The surface this antibody Fv covers on its target, a PqqD family protein from Erythrobacteraceae, has two parts: a set of strands with acidic loops between them, and a largely hydrophobic patch on the neighbouring helices. Every structure and binding outcome here is a computed prediction, and none has been measured in an assay.

Target sequence: MAMIRKAASDIIETDVDDETIIVSLESGEMFSLSGTARAIWEKLEAGMDESDLVDALTDEFEVEEEVLRADLAKFLADSREAGLIES

Starting design: VH: QVQLVQSGAEVKKPGSSVKVSCKASGGTSRKTATSWVRQAPGQGLEWMGWIISVLDMTNYAQKFQGRVIITADESSNTAYMELNSLKSEDTAVYYCAKRRKHKLDFGGDRSHFFNQIWGQGTMVTVSS VL: DIVLTQTPLSLPVSLGDQASISCRSSQSPLDDKAIRRRHWYLQKPGQSPKLLIYKLSNRASGVPDRFSGSGSGTDFTLKISRVEAEDLGVYFCSQPLKFGAETFGAGTKLELK

Modelled complex:
Amino acid sequence: MAMIRKAASDIIETDVDDETIIVSLESGEMFSLSGTARAIWEKLEAGMDESDLVDALTDEFEVEEEVLRADLAKFLADSREAGLIES
Amino acid sequence: QVQLVQSGAEVKKPGSSVKVSCKASGGTSRKTATSWVRQAPGQGLEWMGWIISVLDMTNYAQKFQGRVIITADESSNTAYMELNSLKSEDTAVYYCAKRRKHKLDFGGDRSHFFNQIWGQGTMVTVSS
Amino acid sequence: DIVLTQTPLSLPVSLGDQASISCRSSQSPLDDKAIRRRHWYLQKPGQSPKLLIYKLSNRASGVPDRFSGSGSGTDFTLKISRVEAEDLGVYFCSQPLKFGAETFGAGTKLELK
């Protein structure tokens, strides 16, 4: 059962207007999150089990679970590659 | 379309300072990093430092630590690079550049462009 | 410190030729992410540098598909399948470093024979 957590010690983040700006301290790369991506990111503030995250997102957004799971898997993979969430 | 317009060419004496400006138009500069890169005549590119205004972050190449000051004025959408204690080897074209943030989207078409926009360059000549 | 060594420094070509430019990093990458943080720039005469290839093999917006990038280990390569007149200029490889820093190769001048 996978717990998803922000890599808090490896990033700096701030909210500006309708987006969250994140900088990786390891790479110096900048990332921008808005819309649904930002909503997901906010749910990770205290960490969250992946199945609980899927449940929360299916409750909040009217999308078929199969599509949601595929999109979430891609988002999490991209976030791990970028060093924004813990491995 | 965002454009970066730099201040004009300067001729300086050794030991003096230069401050080059870089104004962004057609977009906001506060949410992106502004980098400074120089190019001596007939030579390659050399990274000097960067600033991210919304995070109050600056970083300088060790070679320039103590001589370079990079700042930004959000109200005028302008970044500045000041280089002190000029030497003849500081003769170069100085560029500002901006890199787009990596968009991390959910469920949409993603444009993961690592796009950069460069200013036109500012020639700084240091001679006695 | 990481040094990027480009070869050749000058590459004379005829229009329509294939061209290949190599870049070697002085340090081995730690993982695939480090390998993918390698870029190429083109600077035409009298112009600012312009991003050509980012993250090893991705073409920047507006870059034609005759340009391709690849690499593994310490080496990465830019290839042009058919050189056109607009491709002439100086090519720089680069590698981002920690905290937004970036190191550049010395450049390769692509020029007509």

Numbering runs sequentially along each chain and follows no antibody scheme. Binder residues carry VH or VL, and the rest belong to the target. At the start, CDR-H2 lies over Ile12, Thr14, Val16 and Val23. CDR-H3 pairs its backbone with Met30 and Ser32, then reaches the helices around Thr36 and Phe75. The VL loops meet Leu25, Glu26, Ser27 and Glu81.

The first trial combines VH M57L and VL K33R. VH Met57 rests on Ile12, and VL Lys33 on Glu81. Predicted binding is stronger than that of the starting design, so both replacements are kept. VH Leu57 still touches Ile12, while VL Arg33 stays on Glu81 and adds a salt bridge to Glu26 and a hydrogen bond to the Arg80 backbone. Arginine's broad guanidinium group plausibly suits this acidic site, but the two replacements cannot be credited separately.

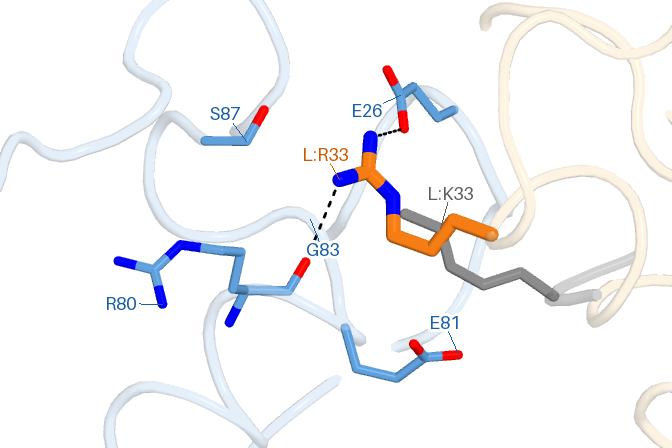
VL K33R with target Glu26, Arg80 and Glu81, showing the old side chain in gray, the new one in orange and the target's residues in blue. Only one of the repeated predictions is pictured each time, with dashes for its possible hydrogen bonds; the text goes by what most predictions agree on, which may be fewer bonds.

Trial 2 is VH F106L. The phenylalanine sits in the helical patch against Thr36, Ile40, Leu68, Asp71, Leu72 and Phe75. Given leucine, the binder is predicted to bind better, and the replacement is carried forward. VH Leu106 keeps Thr36, Leu68, Asp71 and Leu72 but leaves Ile40 and Phe75. Since it touches less, the advantage may be an easier fit than a rigid ring allows.

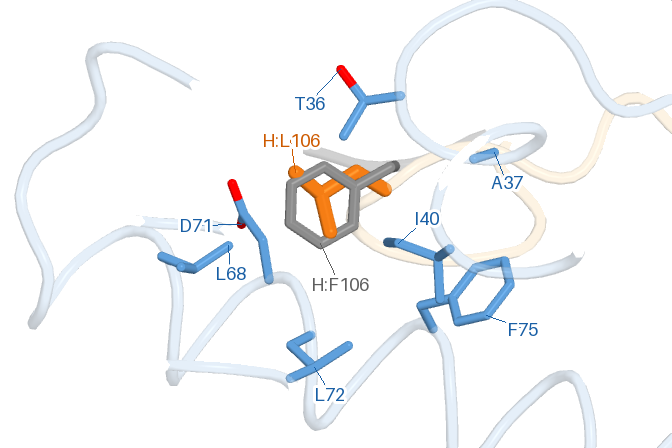
VH F106L with target Thr36, Ile40, Leu68, Asp71, Leu72 and Phe75.

Trial 3 pairs VH L104F with VL F99E. VH Leu104 touches Leu33 and Phe75 and makes a backbone hydrogen bond with Ser32, while VL Phe99 holds Leu25 through both packing and a backbone bond. The binder is now predicted to bind much less readily, and the pair is dropped. VH Phe104 adds Phe31, Asp78 and Ser79, but VL Glu99 keeps only the backbone bond. A carboxylate is a poor partner for leucine and could be the cause, though the new ring may also contribute.

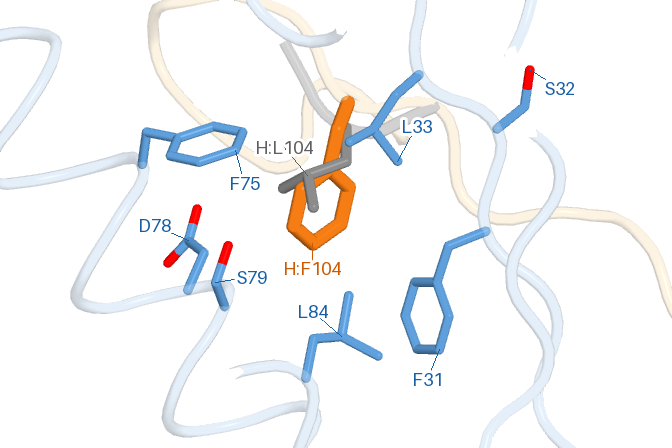
VH L104F with target Phe31, Leu33, Phe75, Asp78 and Ser79.

Trial 4, VL P96I, replaces a CDR-L3 proline that lies against Ser27. Predicted affinity falls sharply, and the proline stays. Isoleucine still touches Ser27, but elsewhere in the interface VH Trp50 loses Gly28 and VH Lys31 loses Ile21. Proline restricts its backbone, so it may hold a loop shape that helps seat both chains.

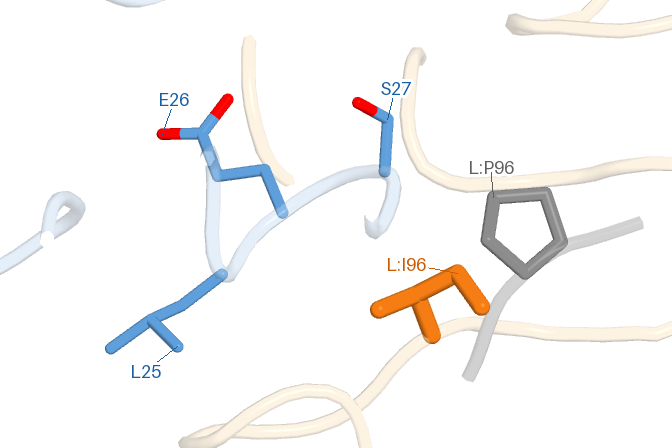
VL P96I with target Leu25, Glu26 and Ser27.

Trial 5 is VH L106A, at the leucine touching Thr36, Leu68, Asp71 and Leu72. Modelled binding is weaker than that of the best design so far, which keeps its leucine. Alanine reaches only Thr36, and neighbouring VH Gly107 loses its backbone hydrogen bond with Asp71. The patch seems to need enough hydrocarbon to fill it, with leucine fitting better than either a methyl group or a ring.

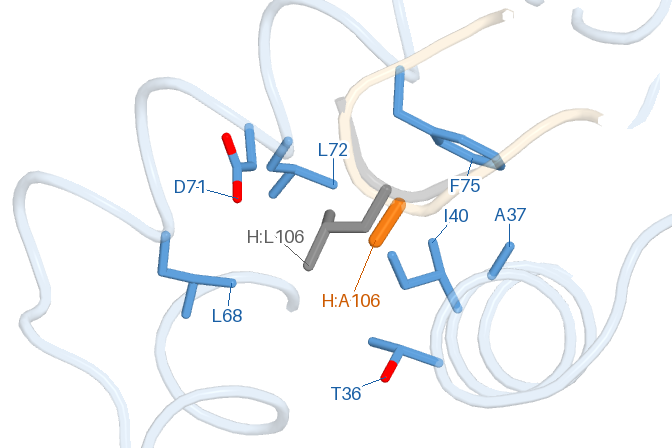
VH L106A with target Thr36, Leu68, Asp71 and Leu72.

Trial 6, VH G107S, changes the glycine whose backbone bonds to Asp71. With serine, the binder is expected to bind far worse, so glycine is retained. Serine makes no lasting contact, and VH Leu106 trades Leu68 and Leu72 for Ile40 and Phe75. The loop may need a backbone conformation, or a close approach to the helix, that only glycine readily permits.

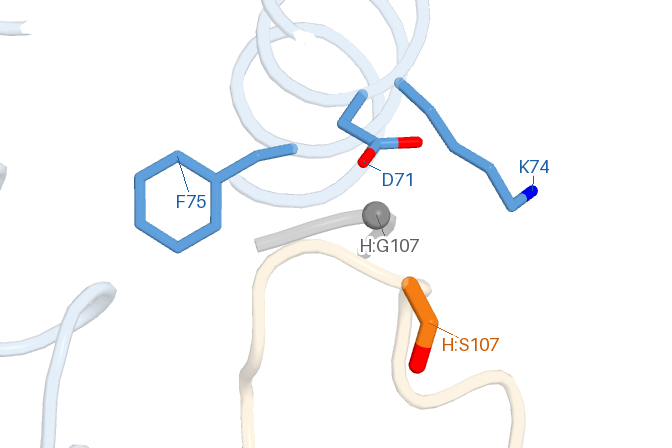
VH G107S with target Asp71, Lys74 and Phe75.

Trial 7 is VH L55Y. This CDR-H2 leucine nestles among Ile12, Glu13, Thr14 and Val23. The variant is expected to bind much less readily and is set aside. No reliable placement on the target emerges, so its contacts cannot be read. Tyrosine may simply be too large for the site.

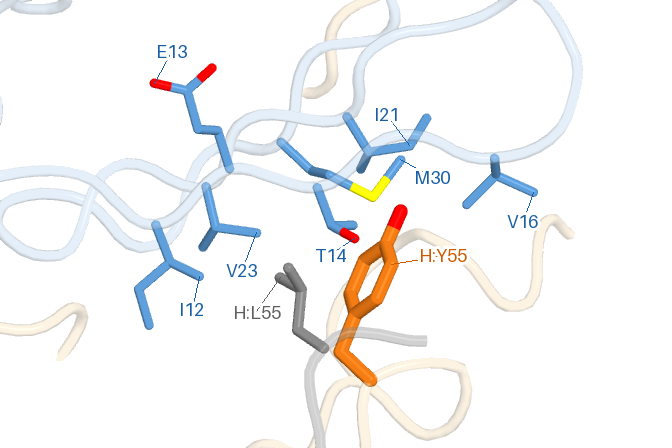
VH L55Y with target Ile12, Glu13, Thr14 and Val23.

Trial 8 joins VH L104F with VH S111Y. The leucine touches Leu33 and Phe75 and bonds to the Ser32 backbone, while the serine has no consistent contact. Predicted affinity stays about the same, and neither is adopted. The binder shifts on the target. VH Phe104 gains Phe31, Asp78 and Leu84 but loses the Ser32 bond, and VH Tyr111 packs and backbone-bonds with Met30. Gains and losses may cancel. A ring at VH 104 appears tolerable, at least in this company.

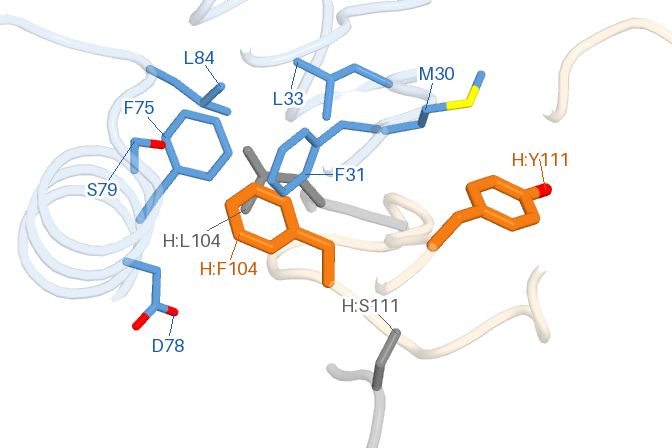
VH L104F and VH S111Y with target Met30, Phe31, Leu33, Phe75, Asp78 and Leu84.

Trial 9 is VH H102K. The histidine lies on Phe31, hydrogen-bonds to Glu29 and pairs its backbone with Met30 and Ser32. Computed binding is far weaker than that of the best design so far, so histidine remains. Lysine preserves the backbone pairing and the Phe31 contact, but the Glu29 bond disappears and VH Leu106 loses Leu68 and Leu72. The compact ring probably positions the loop in a way that a flexible, charged chain cannot.

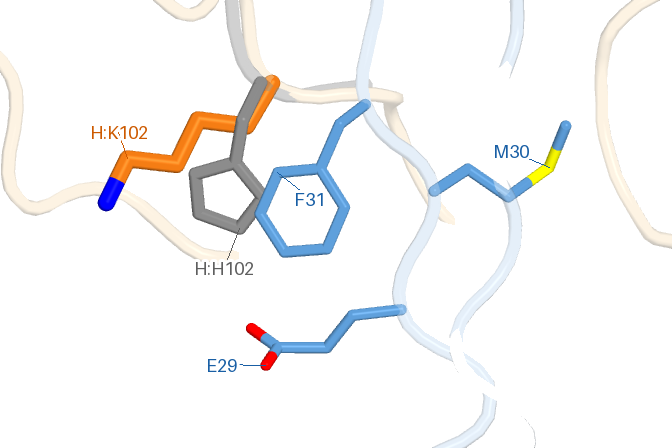
VH H102K with target Glu29, Met30 and Phe31.

Trial 10 combines VH L55F and VL F99E. The leucine touches Ile12, Glu13, Thr14 and Val23, and the phenylalanine sits on Leu25. Given both, the binder is predicted to bind far worse, and neither is kept. VH Phe55 adds Ile21, but VH Leu57 comes off Ile12, and VL Glu99 again fails to pack against Leu25. Crowding in CDR-H2, the new negative charge, or both could be responsible.

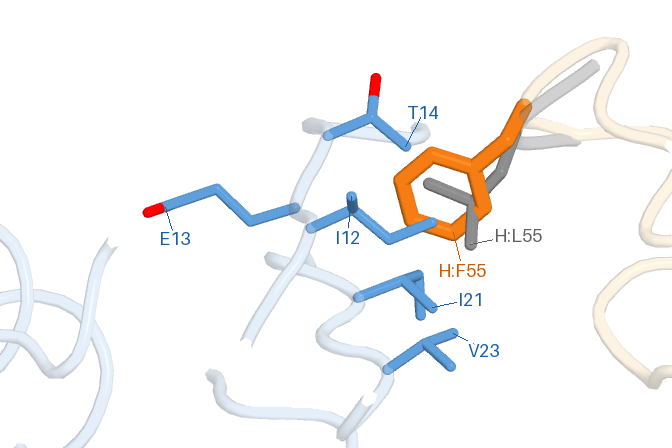
VH L55F with target Ile12, Glu13, Thr14, Ile21 and Val23.

Trial 11 pairs VH A33L with VH L106F. The alanine only grazes Met30, and the leucine touches Thr36, Leu68, Asp71 and Leu72. The binder is now predicted to bind much less readily, and both are discarded. VH Leu33 packs against Gly28 and Met30, while VH Trp50 loses Gly28. VH Phe106 adds Ala37, Ile40 and Phe75. That ring was already the less favored choice in trial 2, so any cost from crowding at VH 33 is uncertain.

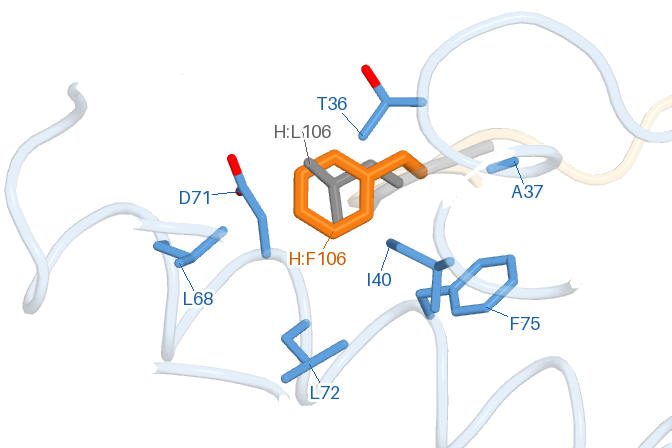
VH L106F with target Thr36, Ala37, Ile40, Leu68, Asp71, Leu72 and Phe75.

Trial 12 is VH K101A. The lysine forms a salt bridge with Glu19 and lies along Met30 and Ser32. Predicted affinity goes up, and the replacement joins the best design so far. The salt bridge is gone, as is the one from VH Lys31 to Asp17, but alanine touches Met30 and Phe31, and VH Leu104 now reaches Phe31 too. A small side chain may let CDR-H3 settle closer to the strand, outweighing the lost charge pairs.

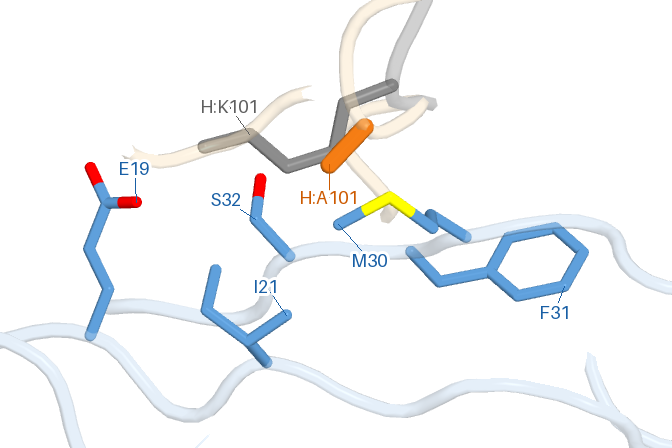
VH K101A with target Glu19, Met30, Phe31 and Ser32.

Trial 13, VH K103I, alters a lysine that just brushes Ser32 and Ser34. Modelled binding is on par with that of the best design so far, which is left unchanged. Isoleucine only skims Ser32, suggesting that neither side chain contributes much here.

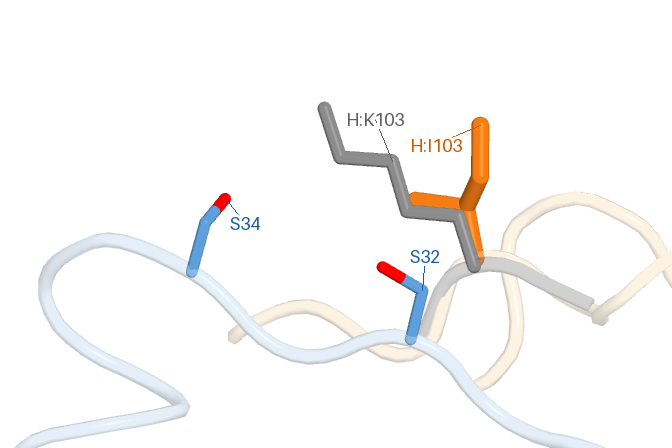
VH K103I with target Ser32 and Ser34.

Trial 14 is VH K31D, reversing the charge of a lysine that bridges to Glu19 and touches Ile21. With aspartate, the binder is predicted to bind about the same, and lysine stays. Aspartate has only glancing contact with Ile21 and Met30, while VH Arg99 gains a hydrogen bond to the Gly28 backbone. Either that bond compensates or the Glu19 salt bridge is worth little.

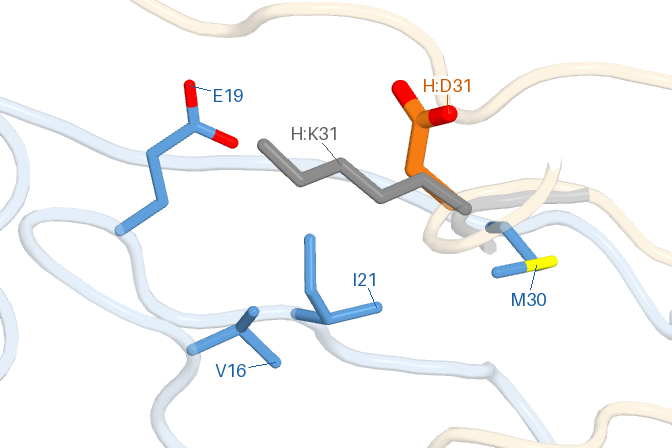
VH K31D with target Glu19, Ile21 and Met30.

Trial 15, VL F99W, enlarges the ring that rests on Leu25. The binder is expected to bind much as before, so phenylalanine is retained. Tryptophan preserves both the packing and the backbone bond with Leu25, and VH Trp50 picks up Val23. Either aromatic side chain seems able to cover this leucine.

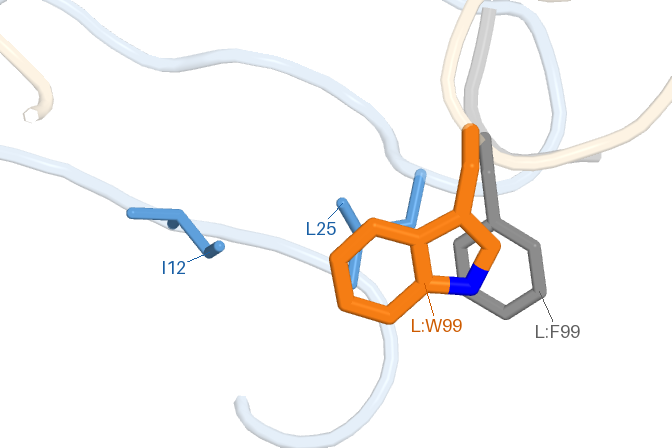
VL F99W with target Ile12 and Leu25.

Trial 16 is VH A101Y, at the alanine touching Met30 and Phe31. Predicted affinity drops steeply, and alanine is kept. Tyrosine holds both contacts and adds Ser32, so the contacts alone do not explain the drop. Taken with the lysine result, it suggests that bulk here hinders the loop's fit against the strand.

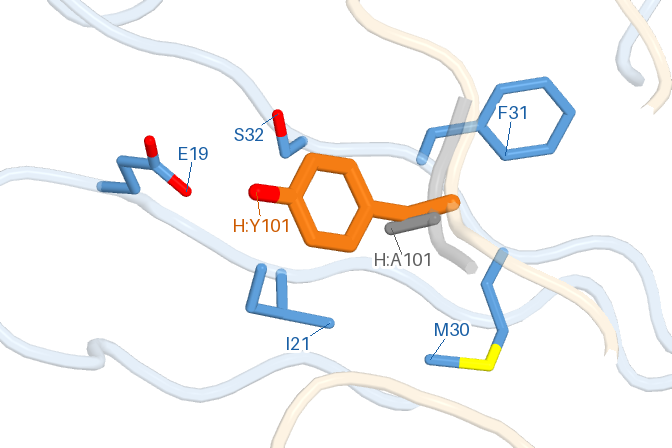
VH A101Y with target Met30, Phe31 and Ser32.

The best design overall is the one from trial 12, carrying VH M57L, VH K101A, VH F106L and VL K33R. It is predicted to bind far better than the start, with a confidently modelled interface.

Final design: VH: QVQLVQSGAEVKKPGSSVKVSCKASGGTSRKTATSWVRQAPGQGLEWMGWIISVLDLTNYAQKFQGRVIITADESSNTAYMELNSLKSEDTAVYYCAKRRAHKLDLGGDRSHFFNQIWGQGTMVTVSS VL: DIVLTQTPLSLPVSLGDQASISCRSSQSPLDDRAIRRRHWYLQKPGQSPKLLIYKLSNRASGVPDRFSGSGSGTDFTLKISRVEAEDLGVYFCSQPLKFGAETFGAGTKLELK

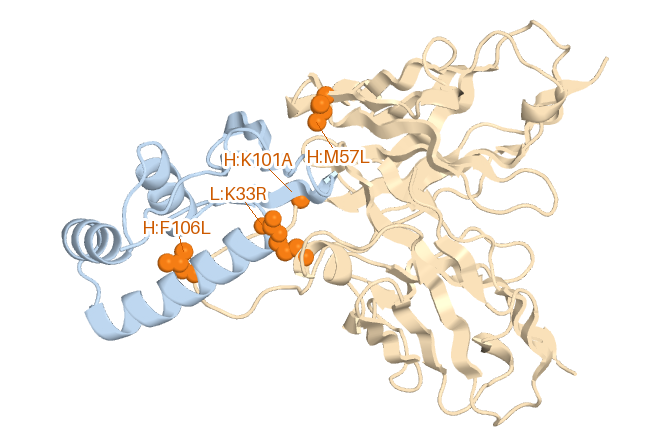
The whole final complex, with the target in pale blue, the binder in pale orange and the side chains that differ from the start as orange spheres.

For this target, the predictions favor a CDR-H3 that fits closely along the strand from Met30 to Ser32. That means a small residue at VH 101, histidine at VH 102, and backbone pairing through VH 102 and VH Leu104. In the helical patch they favor leucine at VH 106, though its exact partners vary between models, followed by glycine at VH 107. They also favor leucine at VH 55 over Ile12 and Val23, proline at VL 96, and an aromatic ring at VL 99 against Leu25. The final model meets Glu26 and Glu81 with VL Arg33, VL Arg36 and VL Arg37, whereas salt bridges to Glu19 look dispensable and VH 103 seems permissive.

The predictions argue against bulk at VH 101, lysine at VH 102, tyrosine at VH 55, alanine or phenylalanine at VH 106, and giving up the loop glycine or proline. Glutamate at VL 99, phenylalanine at VH 55 and leucine at VH 33 are suspect, but each appears only alongside another replacement. Overall, side chains sized to their sites fare better in these predictions than those that merely touch more of the target.